# Mutational analysis of a nanobody against a PadR family regulator

The target was a PadR family transcriptional regulator from Geodermatophilaceae.

Target sequence: MSTTRLLLLGAVRIFQPVHGYLLRRELLSWQVDDWAHVKPGSIYSGLRTLTAHALLEEVPGDPVSYRLTPDGEVEYQRLIRIALRQPEPGDPSRLMAGLCFVATLPRAEVRESLRARDLVLEAMVSASESARRSVETSRLAPATTAELFAVTAHWITGERAWVADICARIDAGHYRFEGEEPGPDHPVDGIWPPAVLPSGKSLDPS

Starting nanobody, numbered sequentially along the chain: DVQLQASGGGSVQAGGSLRLSCVASQNTFNFYKLGWYRQVPGSQRERVALIIGERTDYAGSVEGRFTISRDNAKNSIYLQMNNLKPEDSAVYYCRAVGLDDYWGQGTQVTVSS

Structure prediction before any mutation:
């Protein structure tokens, strides 16, 4: 739910005021039903739930449009920071949702969030290795139980490599973030790359 | 079926102005991304100006010189192009994204030095 909540609030924030059916089309074009496990049928119920919680408001029309409330903006800002700072080993969906909107944060905050994330990942890999050794020495569980911790440590190590890579690209000036003068493109203003088909072709006609 | 009809291209001298128009066959309120793109033969189509929600966005090369706008009463979007330069010469395409992704047929802009 927090991944879906972030996706809905973030997408409304970019495209507001926006019809629910157009927001659904946009999110499905990002393939959120695949990598975020968001059921297509839950997008409309999610919008209604966020409206009932006063995080969105309806703008009158036929059909109605959605806009963030001030409380919705506060919740968006909380959720995107959680997505960037708090790892979920083996489940990249929350991080990927945060990356959809990462340019809406200032550069220094993105950089600090990724540094904080890496410190948590470092502790997690240490904990996984310790748990692996404990299972191996205790002999209280089947020997293959150690592989639960080994695969977890593998995922964490891969993610730490990516964190180092994206931090290098951020430091090299590959991207523009909130509060910065626009370069050729500024993704925070709602310009998203077109979805890529399995064949590698863009859905954007040319 | 949605149709976008682009017009207003032509030849002008450097420093001149043109206004491109794009008329949609249905209410532009049905679209959540509207914009102008341009393409020089042999290159990829590039973003020029967008309207997304309540915001506008411009390529750095045209910022301050071009203005995108919309007129929902006329189902139209516009690109006002001022202080034109030879490097602005291209085919300009309007785009509207709603349930589907629609493109206009293009209108040629040629800026001579």

All structures and binding effects were computed rather than measured, and may be mistaken.

## CDR contacts around target F15 and Y21 to E26

In round 1, I52V in CDR2 was predicted to be tolerated, and the starting design remained the parent. Binder I52 lay against target F15 and I191, whereas valine reached only F15. Binder D57 also lost its proximity to the like-charged target D189, which may have offset the reduced packing.

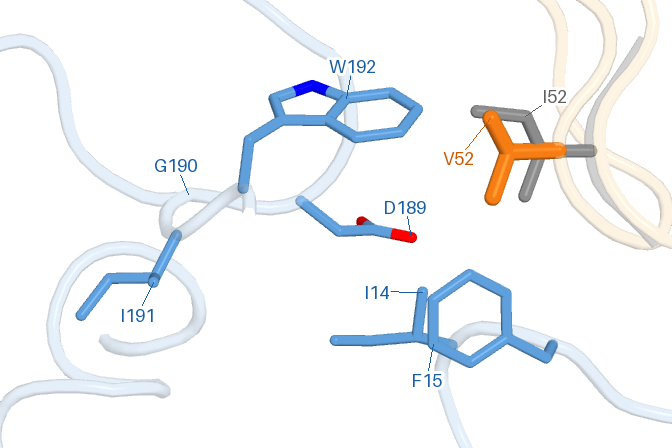
I52V near target F15, D189 and I191, with the old side chain in gray, the new one in orange and target residues in blue. These views use one predicted model apiece and draw its polar contacts as dashes; the text goes by what most predictions agree on, which may be fewer bonds.

Round 2 combined F29G/G98P, which was far inferior by the score and was discarded. In the parent, F29 of CDR1 grazed target H19, and G98 of CDR3 formed a backbone hydrogen bond to target R25. The variant could not be placed reliably. Proline restricts the backbone and glycine loosens it, so either mutation could have disturbed its loop.

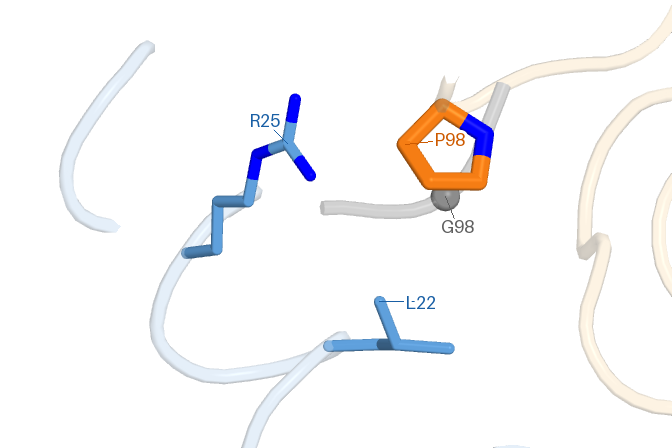
G98P beside target L22 and R25.

In round 3, L99I in CDR3 was predicted to be severely damaging and was dropped. Binder L99 rested on target Y21 and made a backbone hydrogen bond to target R25, but no dependable binding mode emerged with isoleucine. Branching close to the backbone may have been awkward in this particular parent.

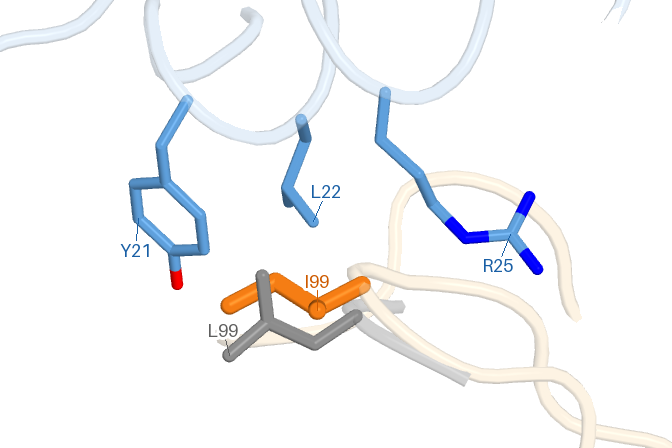
L99I laid onto the parent's pose, with target Y21, L22 and R25.

With Y32I in round 4, the modelled interface improved, and the variant became the parent. This CDR1 tyrosine had contacted target F15, L22, R25 and E26, hydrogen bonding to the latter two. Isoleucine gave up those bonds and the R25 contact, kept the other packing and reached target V18 as the nanobody shifted. The proximity of binder D57 to target D189 also disappeared. A compact aliphatic group probably suited this largely hydrophobic patch better than a long, polar-tipped ring.

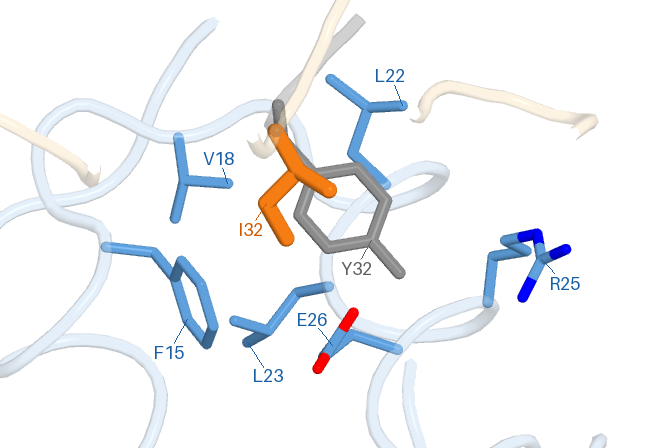
Y32I among target F15, V18, L22, R25 and E26.

Round 5 introduced I52Y, which was predicted to be advantageous and was carried forward with Y32I. In the shifted parent, binder I52 met target F15 and V188. Tyrosine retained both and extended to target I14. The broader nonpolar contact apparently outweighed a new like-charge approach between binder R55 and target R13.

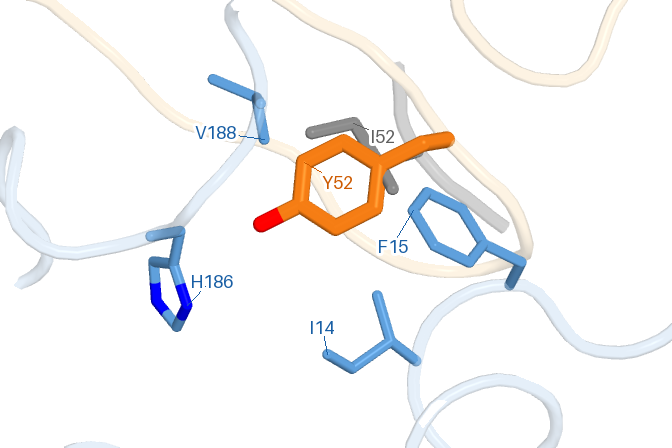
I52Y with target I14, F15, H186 and V188.

## The surface around target P17, L22 and E26

In round 6, F31W in CDR1 made the modelled interaction much weaker, and the Y32I/I52Y parent was kept. Both rings made only marginal contact with target L22, so the contacts did not explain the loss.

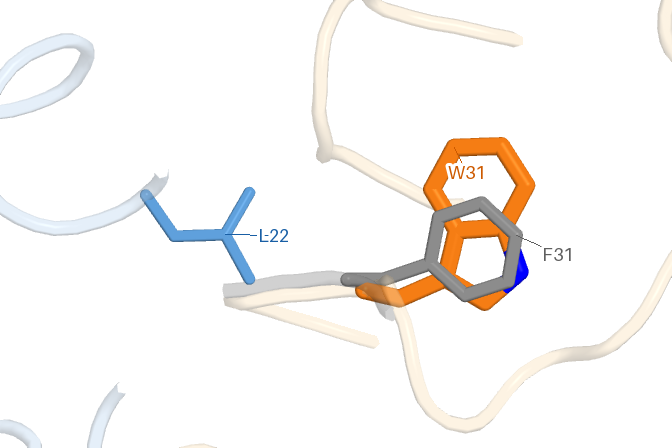
F31W next to target L22.

E54Y, tested in round 7, was inferior by the score and was not retained. Binder E54 in CDR2 sat against target P17 and formed a salt bridge with target R67. Tyrosine preserved the P17 contact, and binder F29 gained one with the same proline, but the salt bridge was lost. The added packing seemed a poor substitute for the charge pair.

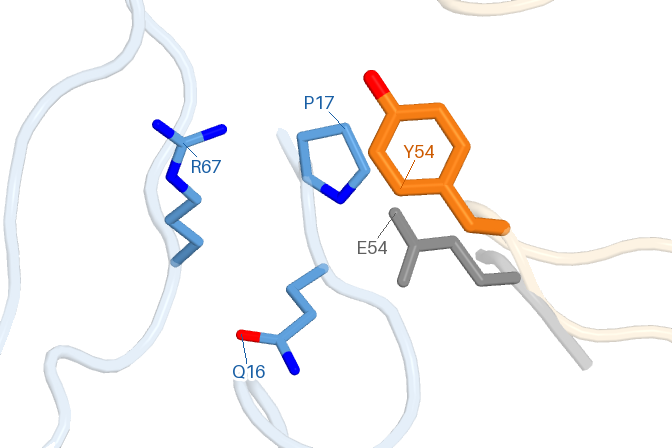
E54Y with target Q16, P17 and R67.

In round 8, G98K was predicted to be highly damaging and was rejected. Binder G98 only brushed target L22 in this parent, and the lysine variant had no reliable orientation. The loop may have needed the small size or flexibility of glycine, which would also fit the result of round 2.

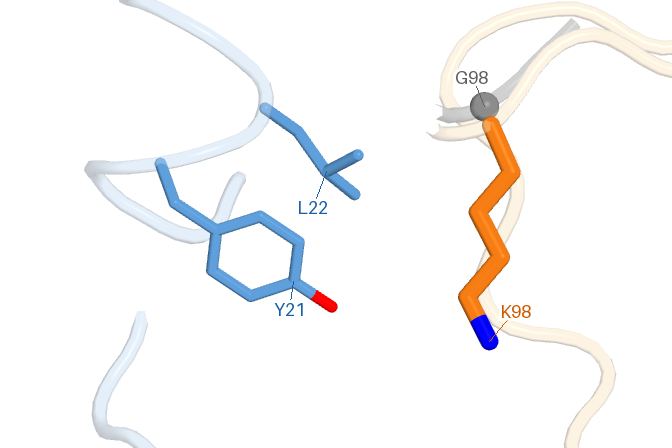
G98K near target Y21 and L22.

The modelled interface deteriorated sharply with E54N in round 9, leaving the parent unchanged. The nanobody moved, and position 54 exchanged target P17 and R67 for packing and a backbone-to-backbone hydrogen bond with target I14. Binder R47 also came against target D189. As with tyrosine, the new contacts apparently could not replace the acidic group.

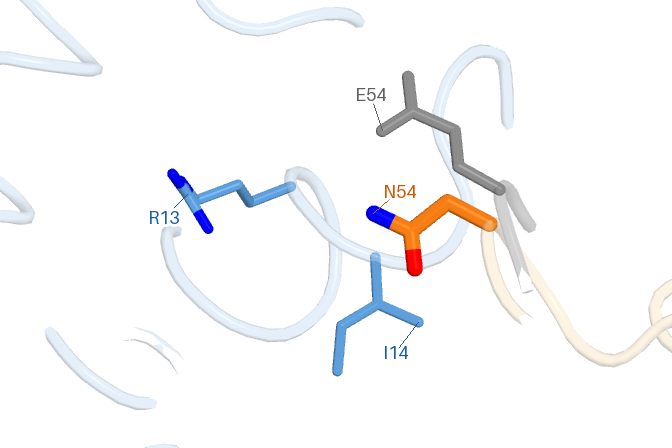
E54N with target R13 and I14, the parent binder laid onto the new pose.

Round 10 tested K33N in CDR1, which was far inferior by the score and was set aside. Binder K33 had lain along target F15, formed a salt bridge with target E26 and hydrogen bonded to the backbone of target V188. No trustworthy complex was obtained with asparagine, which presumably lacked the reach and charge for these roles.

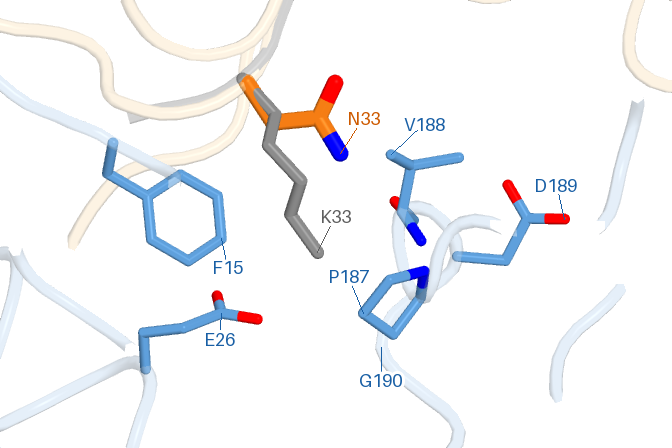
K33N laid onto the parent's pose, with target F15, E26 and V188.

In round 11, N30I in CDR1 greatly weakened the modelled interaction and was not adopted. Binder N30 lightly touched target H19, Y21 and L22, and isoleucine skimmed only the latter two. So small a change in contacts did not account for the size of the effect.

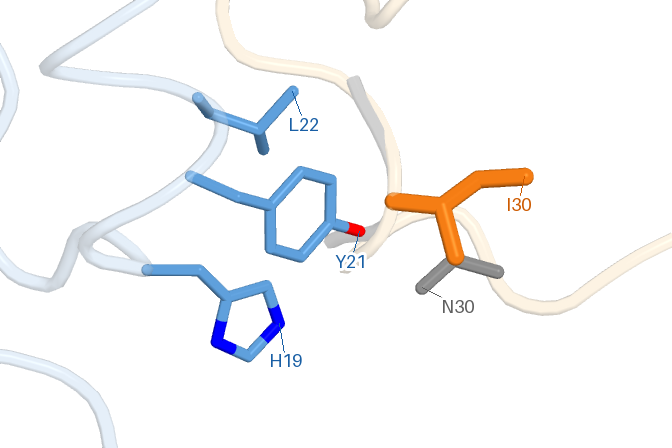
N30I beside target H19, Y21 and L22.

L99I recurred in round 12, now on the Y32I/I52Y parent, and was predicted to be tolerated, although it was not carried forward. Isoleucine preserved both the packing against target Y21 and the backbone hydrogen bond to target R25. The contrast with round 3 showed that the predicted cost of a mutation could depend on the rest of the binder.

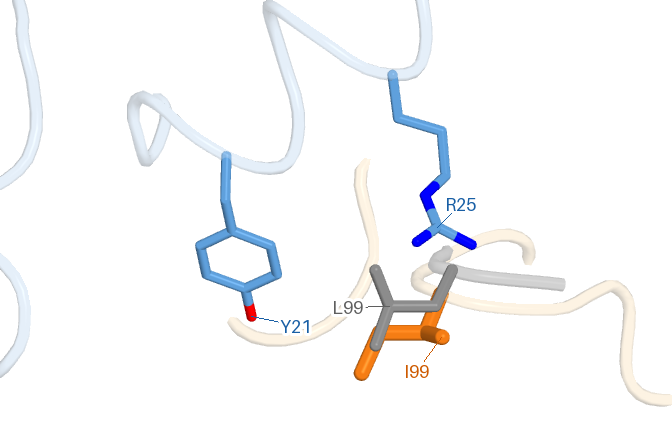
L99I with target Y21 and R25.

## The target segment from R176 to D189 and adjoining contacts

In round 13, F29S/D57N was superior by the score and joined Y32I/I52Y in the parent. Binder F29 had glanced off target H19 and L22, whereas S29 made a backbone hydrogen bond to H19. Position 57 traded a faint contact with target V188 for similarly faint ones with target R176 and P184. Target H186 also gained a hydrogen bond with binder Y52 and packing from binder R55. These added contacts plausibly explained the gain, but neither mutation could be credited alone.

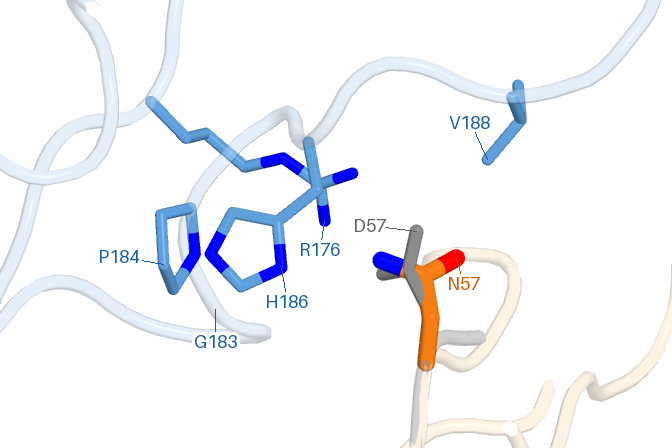
D57N near target R176, P184, H186 and V188.

L50D/L99F, in round 14, was predicted to be severely damaging and was discarded. Binder L50 in CDR2 had covered target V188, while binder L99 engaged target Y21 and R25. The variant could not be positioned with confidence. A charge facing a valine, a bulkier ring in CDR3, or both might have been responsible.

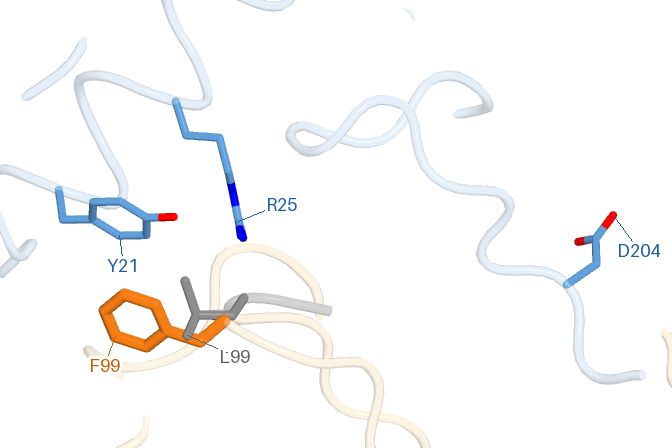
L99F with target Y21, R25 and D204.

With Y52S in round 15, the modelled interaction became much weaker, and the tyrosine was kept. Binder Y52 had spanned target I14, F15 and H186 and hydrogen bonded to the histidine. Serine retained only F15, and the nanobody shifted, although this relieved a like-charge approach between binder E63 and target E181. A hydroxyl without the ring probably offered too little reach and surface.

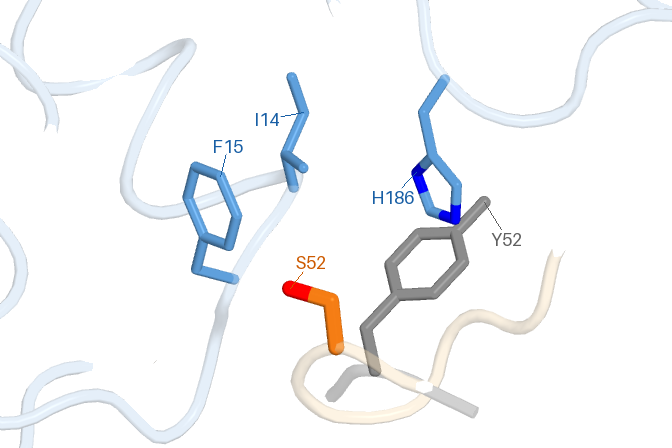
Y52S beside target I14, F15 and H186.

Round 16 paired K33N/Y58M, which was inferior by the score and did not replace the parent. Position 33 lost its packing with target F15 and salt bridge with target E26, and merely grazed target D189. Position 58 in CDR2 kept a light contact with target R176 but lost another with target P182. Binder G98 regained its backbone hydrogen bond to target R25. Given round 10, loss of the lysine was a likely cause, though the mutations were not separated in this parent.

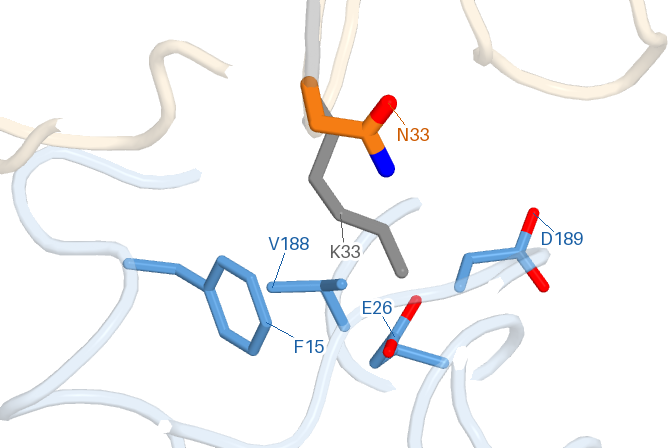
K33N with target F15, E26, V188 and D189.

In round 17, the modelled interface deteriorated greatly with N30M/E54S, which was rejected. Binder M30 skimmed target Y21 and L22 without reaching H19. Binder S54 lost target P17 and R67 and only brushed target Q16. The nanobody shifted, and its G98 backbone bonded to target R25. Both positions had fared poorly when mutated singly, so either could have contributed.

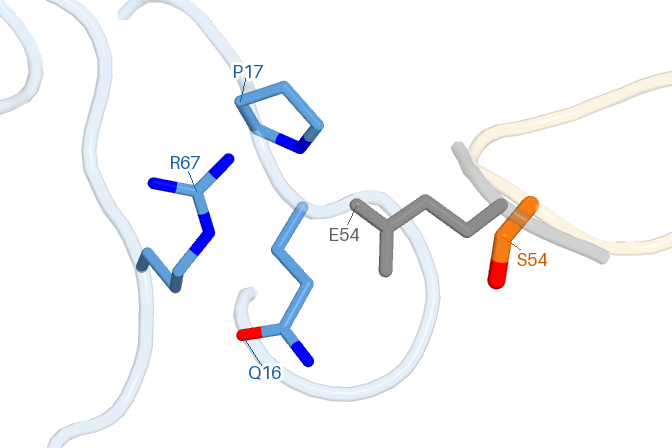
E54S near target Q16, P17 and R67.

## The interface as a whole

The best design was F29S/Y32I/I52Y/D57N, from round 13. It was far superior to the starting nanobody by the score, and its interface was predicted with moderate confidence.

Final sequence: DVQLQASGGGSVQAGGSLRLSCVASQNTSNFIKLGWYRQVPGSQRERVALIYGERTNYAGSVEGRFTISRDNAKNSIYLQMNNLKPEDSAVYYCRAVGLDDYWGQGTQVTVSS

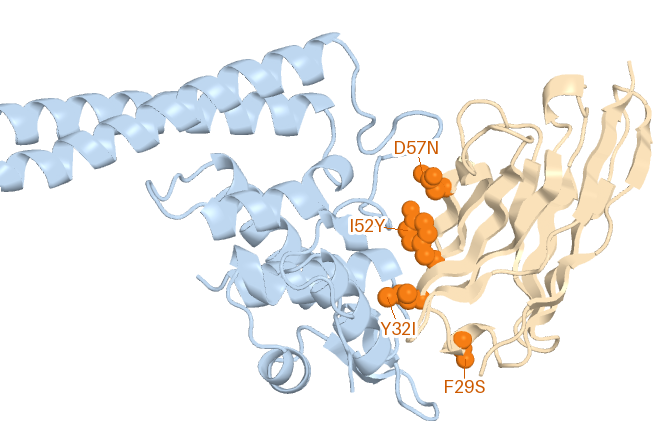
The final complex, with the target in pale blue, the binder in pale orange and side chains that differ from the start as orange spheres.

The predictions favored a binder that covered the hydrophobic surface around target F15. This called for an aliphatic side chain at position 32, facing target V18 and L22, and a tyrosine at 52 reaching target I14 and H186. Salt bridges flanked this patch, from binder K33 to target E26 and from binder E54 to target R67. Another, from binder R95 to target D189, went untested. Leucine at 99 suited target Y21, with isoleucine tolerated in only one parent. Binder S29 and N57 were favored as a pair, and L50 supplied a nonpolar contact with target V188.

The predictions argued against neutralizing binder positions 33 or 54, shrinking 52 to serine or replacing G98 with lysine. They also disfavored larger hydrophobic residues at 30 and 31, even though these positions had little direct contact with the target.